Biochemist: Which surface of the target, the UPF0237 protein MROS_0416, does this antibody Fv cover?

Target sequence: MKITEDIIRKITLETIEELGLGATKDEIKNAVRSKIETMNVDNIDLKNKSLDSGRVILTSFGLNKPGIVAAVTKALAENGCDILDLSQKIMGDFFTMIMIIDITASPKDLSEVQSEMQKVAEDLKIKIYLQHEDVFRFMHRI

Starting Fv: VH: EVQLQESGPGLVKPGGSLSLSCAASGFTISEYDMSWVRQTPERGLEWVAYISLNGGRTYAPSTVKGRFTVSRDNAKNTLYLQMNSLTSEDTAVYYCAADLLPRMHYLEYWGQGTLVTVSS VL: DIQMTQSPASLSASVGDRVTITCRASENVNDDLAWYQQKPGKSPKLLVYNANTLKEGVPSRFSGSGSGTDFSLTISSLQPEDFATYYCQHNYGNGWTFGSGTKLEIK

In silico complex, binder last:
């Protein structure tokens, strides 16, 4: 779906009705922006459902120590995620890691998987980020 | 084709009153916030009235507050401006206009403008 | 009320030139700023809203930039139809005001 000025107008009308009489112009403006961003993600997701809608990019970095990959992959497996690809580079005391994972078979959605992986990140004192593949490509192009 | 058409030009003596109307065609104003903006060579463009799509919110600047009243009749697709206690400072071209997005005050559609002259 | 100061008041340029018109707000207006074009005897036409969003149907040679108090409108390669007066307008808070205009004339 193309996001035209007509669509933005309709979203704005809907948002004003939802937020009610006390909503400020800034609150309305921010809510409209959020809805448009969700529509862009949904358009990307709908476009890719015929191909592979379950793909998620995991990125991670921090101080390297033994067992990081094992802990991350174990947590992914426990949450029903399949690992499609993994690339890691170790640079001195630091690591960086990118994974392609498939959550299609998981009983958990991306938000729930992210919450579990955040617990792992805190335990290991590293950073872990999950994004749907299409959102990742959109946000990092150009 | 979208069009806004203000009522014809007016000549009024100081202290007098004038009502302007603005008829819309090609769209329904019931989904648009509407405004009146006036223009002179000396003062440029000035917002003089705003009314929300359902009439529940209005705005007028201090220069005209209490003297100018904006109203709308969505069933007739028409915007109105009642101007009272006019002075020579109110001489201007008056435009009606419709917002691009509700509450955001960007004016997408404009009328041709109508000249109001306040002179003795 | 927030005052909008435009510069220059007038500008002469040739077809093909790149021009930049500026607008300064007396107080922060975030990105709540629009640009309008007006030709003699015509009503204003919205070109840019939210400081940098180009209105549908406006040629891509027009662009807006800035936030806070300092804003600009740029025309990357002037065309004969671009000779007009340009106005900025803020919609932050109450008291929505226009700039005094910049007249763009053919050299």
């Amino acid at each position: 779906m193309k996001i035209t000025e007509d669509i933005i107008r309709k979203i704005t009308l809907e948002t004003i009705e939802e937020l009610g009489l006390g909503a400020t112009k800034d609150e309305i403006k921010n809510a409209v922006r959020s809805k448009i961003e969700t529509m862009n993600v949904d358009n990307i997701d709908l476009k890719n459902k015929s191909l592979d809608s379950g793909r998620v990019i995991l990125t991670s970095f921090g101080l390297n120590k033994p067992g990081i990959v094992a802990a991350v992959t174990k947590a992914l497996a426990e949450n029903g995620c399949d690992i499609l690809d993994l690339s890691q580079k170790i640079m001195g005391d630091f690591f960086t890691m990118i994974m392609i994972i498939d959550i299609t078979a998981s009983p958990k959605d991306l938000s729930e998987v992210q919450s579990e992986m955040q617990k792992v990140a805190e335990d290991l004192k590293i950073k872990i980020y999950l994004q749907h593949e299409d959102v990742f490509r959109f946000m990092h192009r150009i | 084709e979208v069009q806004l058409q203000e009522s014809g030009p007016g000549l009024v003596k100081p202290g007098g009153s004038l009502s302007l109307s603005c008829a819309a065609s090609g769209f329904t104003i019931s989904e648009y916030d509407m405004s009146w903006v006036r223009q002179t060579p000396e003062r440029g463009l000035e917002w003089v009235a705003y009314i929300s799509l359902n009439g529940g919110r209005t705005y007028a600047p201090s220069t005209v507050k209490g003297r100018f009243t904006v109203s709308r009749d969505n069933a007739k697709n028409t915007l109105y401006l009642q101007m009272n206690s006019l002075t020579s400072e109110d001489t201007a071209v008056y435009y009606c206009a419709a917002d691009l997005l509700p509450r955001m005050h960007y004016l997408e559609y404009w009328g041709q403008g109508t000249l109001v002259t306040v002179s003795s | 009320d927030i005052q909008m100061t435009q510069s220059p008041a007038s500008l002469s340029a040739s077809v093909g030139d790149r021009v930049t018109i500026t607008c300064r707000a007396s107080e922060n207006v975030n990105d709540d700023l629009a640009w309008y074009q007006q030709k003699p005897g015509k009503s204003p036409k919205l070109l840019v809203y939210n400081a940098n969003t180009l209105k549908e149907g406006v040629p891509s040679r027009f662009s807006g930039s800035g936030s806070g108090t300092d804003f600009s409108l740029t025309i990357s390669s002037l065309q004969p139809e671009d000779f007009a007066t340009y106005y900025c307008q803020h919609n932050y808070g109450n008291g929505w005001t226009f700039g005094s205009g910049t007249k763009l004339e053919i050299k």

Structural biologist: It covers two helices near the N-terminus and the loop between them. Every structure and outcome here is a computed prediction, with nothing measured experimentally. HC and LC mark the antibody's heavy and light chains, each numbered sequentially.

Biochemist: HC Asp99 and Leu100 both hydrogen-bond to target Arg9 through their backbones. Do HC Asp99→Gly and Leu100→Phe together tighten or loosen the complex?

Structural biologist: They loosen the modelled complex. HC Phe100 keeps its bond and rests against target Glu5, but HC Gly99 makes no lasting contact. HC Pro102 also loses target Arg9, and LC Asn50 loses target Lys29. Neither swap can be blamed alone.

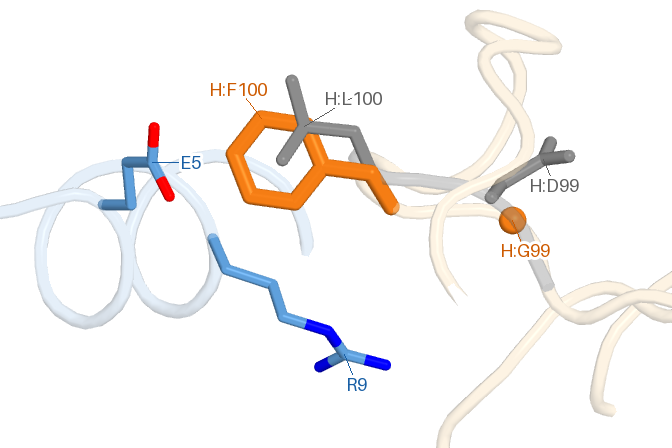
HC Asp99→Gly and Leu100→Phe near target Glu5 and Arg9, with old side chains gray, new ones orange and target residues blue. Dashes in these pictures mark polar contacts in a single prediction; the text follows the consensus of the predictions, so the two can differ.

Biochemist: LC Glu56 lies against target Glu5, sharing backbone hydrogen bonds despite their like charges. Does LC Glu56→Lys disrupt association?

Structural biologist: Yes, predicted association suffers, and no reliable pose emerges. The existing contacts may matter more than matching opposite charges.

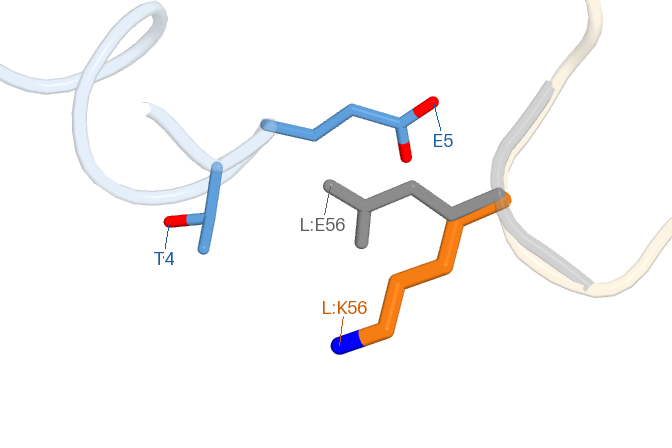
LC Glu56→Lys, overlaid on the earlier pose, near target Thr4 and Glu5.

Biochemist: HC Arg103 touches target Ile16 and Ile28 and bonds to the target's Ala23 backbone. Would HC Arg103→Tyr strengthen the grip?

Structural biologist: No, the predicted grip weakens. Tyrosine keeps target Ala23 and Ile28 but trades Ile16 for Lys25. Arginine's flexible stem probably bridges the two isoleucines better than a rigid ring.

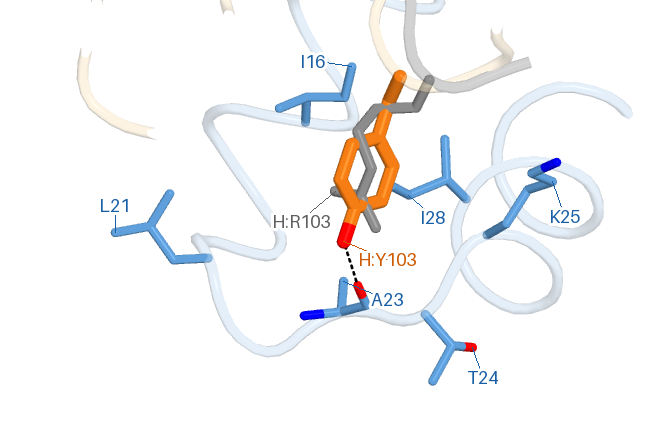
HC Arg103→Tyr among target Ile16, Ala23, Lys25 and Ile28.

Biochemist: LC Asp32 forms a salt bridge with target Lys29 but sits near target Asp26. Would LC Asp32→Arg leave binding unaffected?

Structural biologist: No, computed binding drops sharply, and the candidate cannot be placed with confidence. Reversing the charge probably turns attraction to that lysine into repulsion.

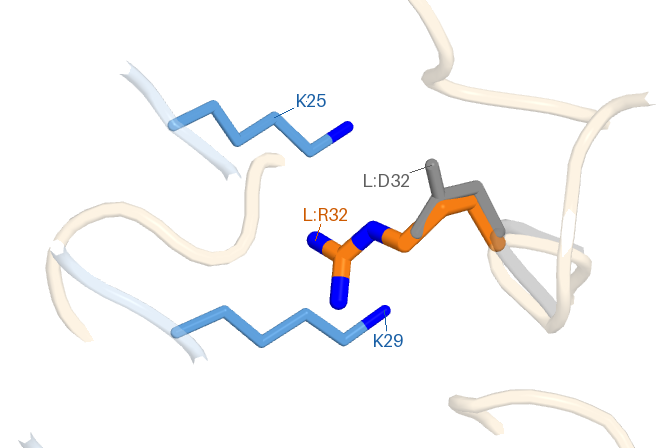
LC Asp32→Arg, overlaid on the earlier pose, near target Lys25 and Lys29.

Biochemist: LC Leu54 grazes target Glu5, which LC Glu56 holds. Are LC Leu54→Val and Glu56→Tyr good or bad together?

Structural biologist: Bad for predicted binding, with the pose uncertain. Losing LC Glu56 again is a plausible cause, though the valine may contribute.

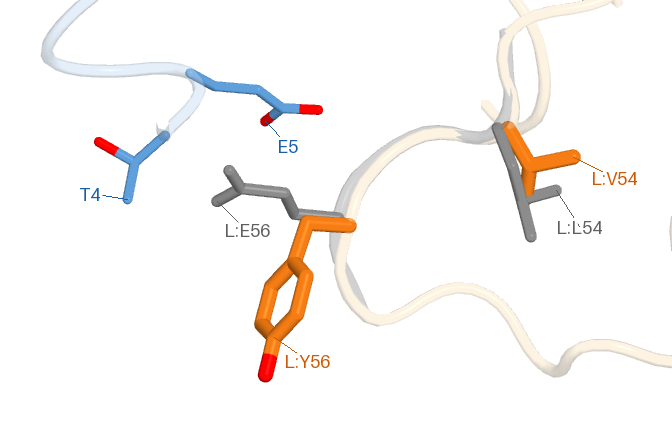
LC Leu54→Val and Glu56→Tyr, overlaid on the earlier pose, near target Thr4 and Glu5.

Biochemist: HC Glu108 sits near the like-charged target Glu5. How does HC Glu108→Asp affect the bound state?

Structural biologist: The modelled bound state is about as stable, so the starting design remains the current lead. The shorter aspartate has no persistent target contact, suggesting that the repulsion costs little.

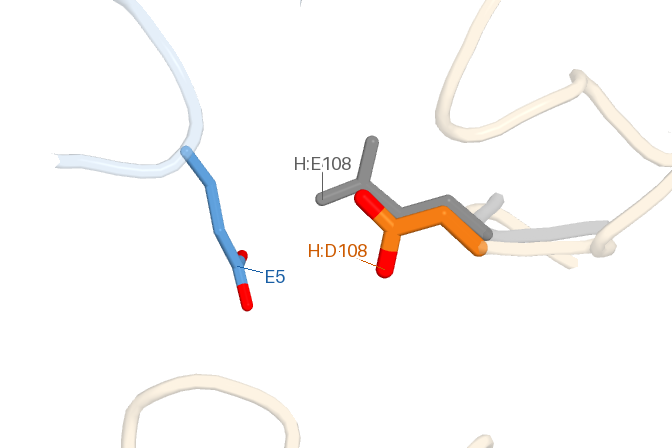
HC Glu108→Asp near target Glu5.

Biochemist: HC Pro102 nestles against target Arg9, Thr12, Leu13 and Ile16. Does HC Pro102→Ile tighten or loosen the complex?

Structural biologist: It loosens the predicted complex, leaving no dependable pose. Proline's ring restrains the backbone, which may hold this loop, CDR-H3, in shape.

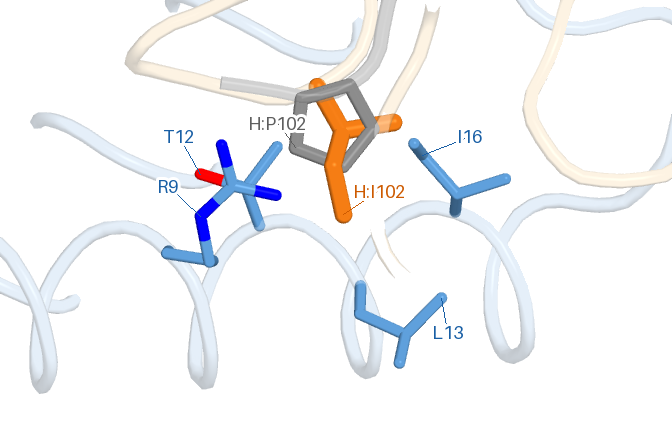
HC Pro102→Ile beside target Arg9, Thr12, Leu13 and Ile16.

Biochemist: Does HC Pro102→Leu, on that same patch, disrupt association?

Structural biologist: Yes, in the prediction, and the placement is again uncertain. Leucine branches farther from the backbone than isoleucine, so the branch point seems not to be the issue.

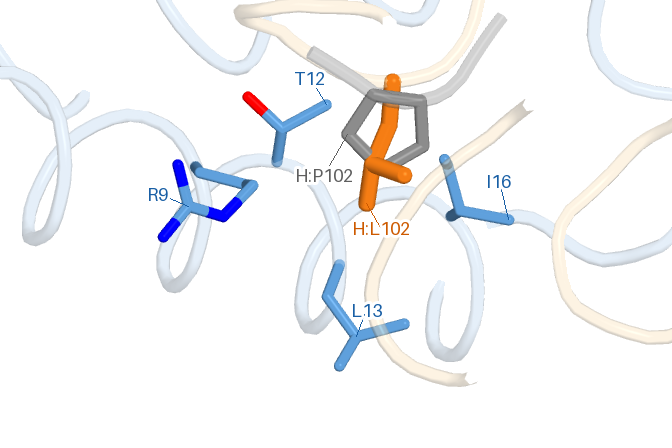
HC Pro102→Leu beside target Arg9, Thr12, Leu13 and Ile16.

Biochemist: HC Asp99 has that backbone bond to target Arg9. Would HC Asp99→Glu strengthen the grip?

Structural biologist: Yes, predicted binding strengthens, and this candidate becomes the current lead. Glutamate, like glycine earlier, makes no lasting target contact, so the contacts don't explain the gain.

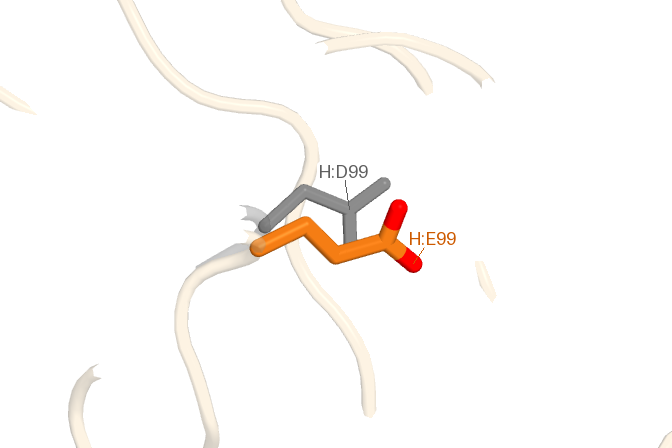
HC Asp99→Glu, with no target residue close enough to draw.

Biochemist: HC Arg57 hydrogen-bonds to the backbone of target Leu21. Would HC Arg57→Leu leave binding unaffected?

Structural biologist: Yes, computed binding is essentially unchanged, and the swap is not kept. Leucine finds no stable contact, so that bond appears dispensable.

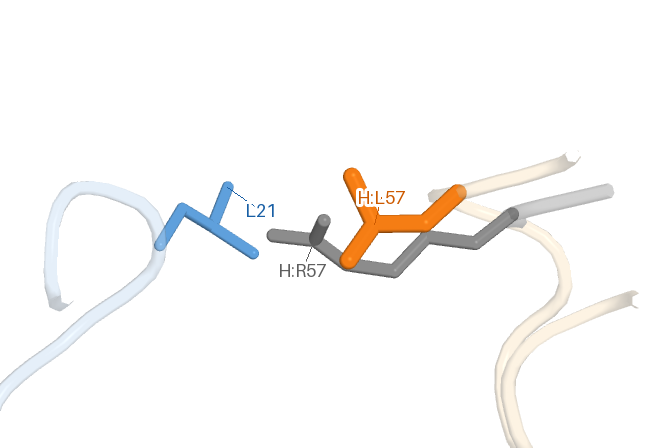
HC Arg57→Leu near target Leu21.

Biochemist: In the current lead, HC Pro102 touches target Thr12, Leu13 and Ile16. Is HC Pro102→Trp good or bad?

Structural biologist: Very bad for predicted binding. There is no trustworthy pose, but the bulky indole probably cannot fit against the helix, and proline's backbone restraint is gone too.

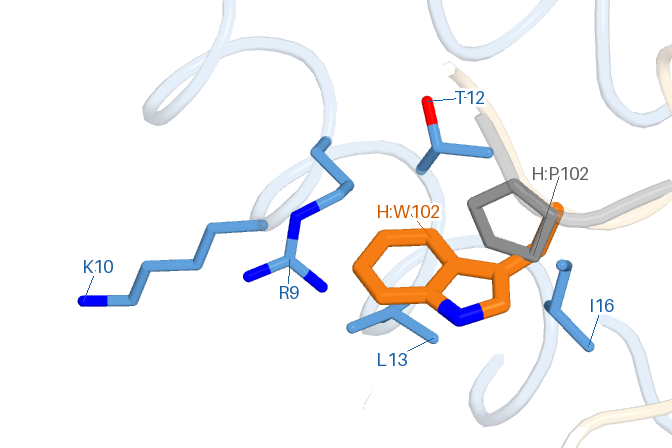
HC Pro102→Trp, overlaid on the earlier pose, near target Arg9, Thr12, Leu13 and Ile16.

Biochemist: HC Leu101 rests on target Ile8 and Arg9. What does HC Leu101→Phe do to the bound state?

Structural biologist: It stabilises the modelled bound state and joins HC Glu99 in the current lead. The ring keeps both contacts and reaches target Glu5, probably covering the helix more fully. Target Arg9 also gains a hydrogen bond with HC Tyr32 while losing one with the HC Glu31 backbone.

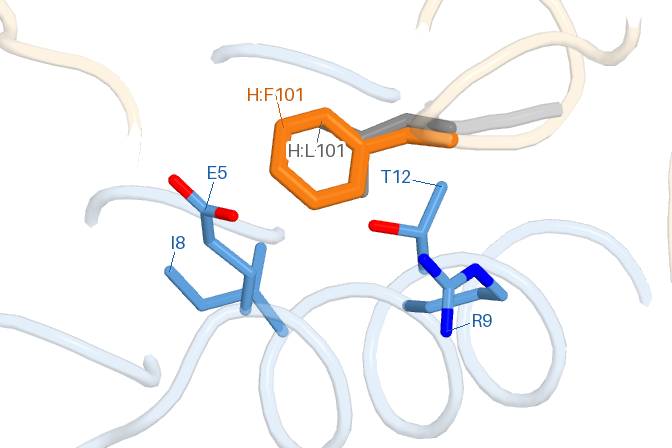
HC Leu101→Phe against target Glu5, Ile8, Arg9 and Thr12.

Biochemist: HC Glu31 now only brushes target Arg9. Does HC Glu31→Met tighten or loosen the complex?

Structural biologist: Neither, by the prediction, so glutamate stays. Methionine merely skims target Arg9 and Leu13, probably burying too little surface to matter.

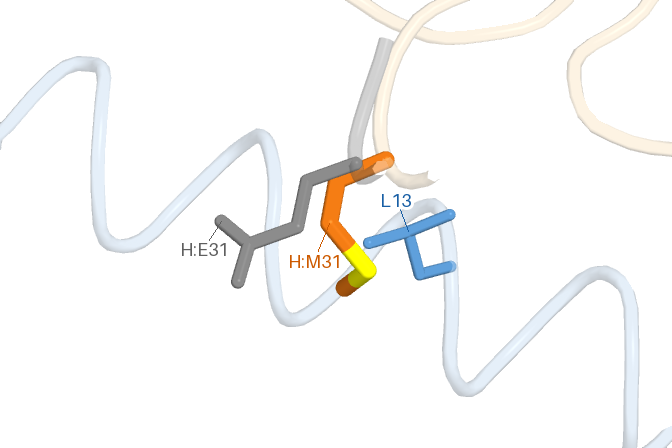
HC Glu31→Met near target Leu13.

Biochemist: HC Leu53 grazes target Leu13, and LC Asn50 hydrogen-bonds to target Lys29. Do HC Leu53→Phe and LC Asn50→Tyr disrupt association?

Structural biologist: No, predicted association improves, and both enter the current lead. The phenylalanine settles onto target Leu13, the tyrosine lies against target Lys29, and HC His105 gains contact with target Lys25. Aromatic rings plausibly suit both leucine and lysine's hydrocarbon stem, but neither swap can take sole credit.

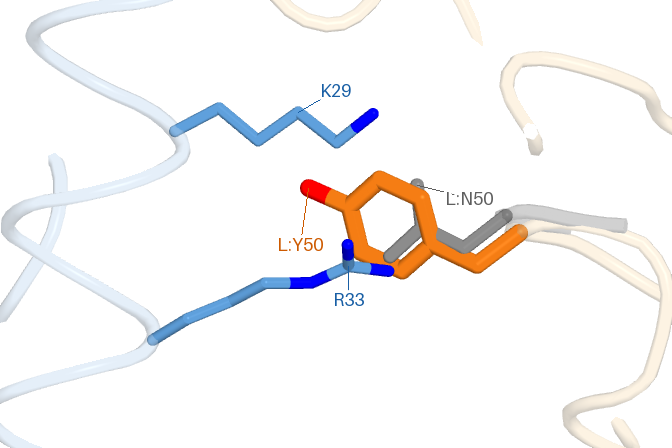
LC Asn50→Tyr near target Lys29 and Arg33.

Biochemist: HC Arg57 still bonds to target Leu21, and HC Phe101 covers target Glu5, Ile8 and Arg9. Would HC Arg57→Leu with Phe101→His strengthen the grip?

Structural biologist: No, the predicted grip is far weaker. Yet HC Leu57 touches target Leu21, HC His101 keeps target Ile8 and Arg9 and bonds to the Glu5 backbone, and HC Glu31 gains a salt bridge with target Arg9. The leucine swap alone is neutral in an earlier lead, so suspicion falls on histidine, perhaps too polar for this patch.

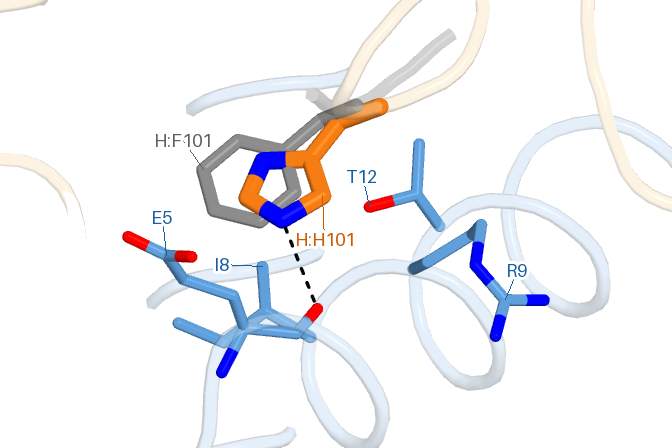
HC Phe101→His against target Glu5, Ile8, Arg9 and Thr12.

Biochemist: HC Pro102 still sits on target Thr12, Leu13 and Ile16. Would HC Pro102→Lys leave binding unaffected?

Structural biologist: No, computed binding falls steeply. Lysine keeps target Leu13 and Ile16 but loses Thr12. HC Glu31 also lets go of target Leu13, HC Tyr32 loses its bond to target Arg9, and LC Glu56 leaves target Thr4. A flexible, charged residue here may shift the whole fit.

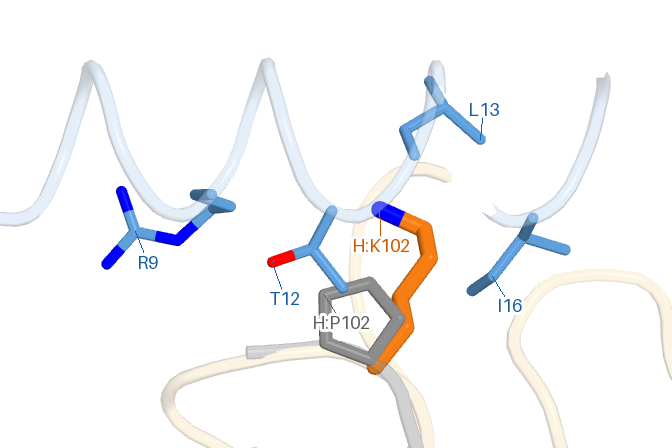
HC Pro102→Lys beside target Arg9, Thr12, Leu13 and Ile16.

Biochemist: And how does HC Pro102→Val, facing those same residues, affect the bound state?

Structural biologist: It greatly destabilises the modelled bound state. Valine keeps proline's partners, and HC Phe101 gains target Thr12. However, HC Tyr32 loses its bond to target Arg9, HC His105 leaves target Lys25, and LC Glu56 leaves target Thr4. With even a similar-sized residue faring poorly, proline's backbone geometry is the likeliest explanation across all its replacements.

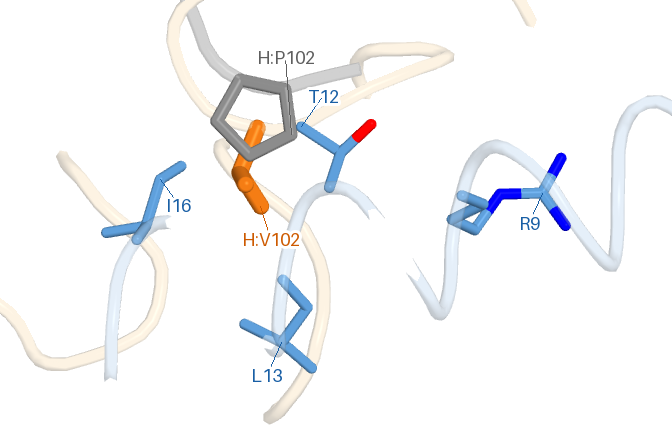
HC Pro102→Val beside target Arg9, Thr12, Leu13 and Ile16.

Biochemist: Which candidate is best overall?

Structural biologist: The one carrying HC Asp99→Glu, HC Leu101→Phe, HC Leu53→Phe and LC Asn50→Tyr. Its predicted binding is far better than the starting design's, and its interface is modelled with confidence.

Final Fv: VH: EVQLQESGPGLVKPGGSLSLSCAASGFTISEYDMSWVRQTPERGLEWVAYISFNGGRTYAPSTVKGRFTVSRDNAKNTLYLQMNSLTSEDTAVYYCAAELFPRMHYLEYWGQGTLVTVSS VL: DIQMTQSPASLSASVGDRVTITCRASENVNDDLAWYQQKPGKSPKLLVYYANTLKEGVPSRFSGSGSGTDFSLTISSLQPEDFATYYCQHNYGNGWTFGSGTKLEIK

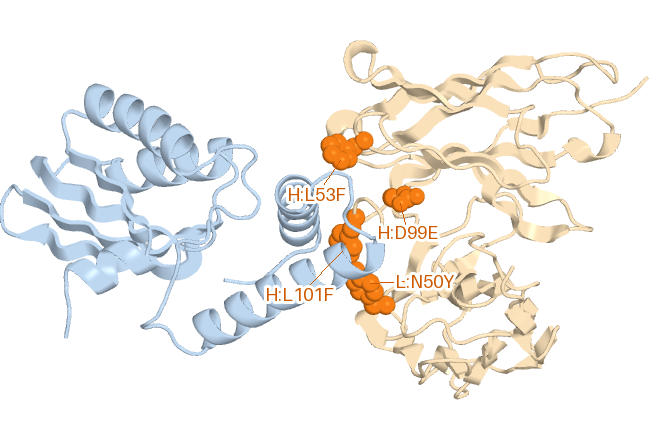
The whole final complex, with the target pale blue, the binder pale orange and side chains that differ from the start as orange spheres.

Biochemist: So what does this target want from a binder?

Structural biologist: The predictions favor a CDR-H3 that lays nonpolar surface across both helices. That means phenylalanine at HC 101 over target Glu5, Ile8 and Arg9, proline at HC 102 against target Thr12, Leu13 and Ile16, and arginine at HC 103 spanning target Ile16 and Ile28. HC Met104, never varied, covers target Lys25, Ile28 and Lys29.

Around that core, they favor aspartate at LC 32 facing target Lys29, glutamate at LC 56 beside target Glu5, and aromatic rings at HC 53 and LC 50, at least as a pair. They also prefer glutamate at HC 99, for reasons unclear, while HC 31, 57 and 108 tolerate the single swaps tried. They argue against replacing HC Pro102, reversing the charge of LC Asp32 or Glu56 just because a like charge is nearby, and probably putting a polar ring at HC 101.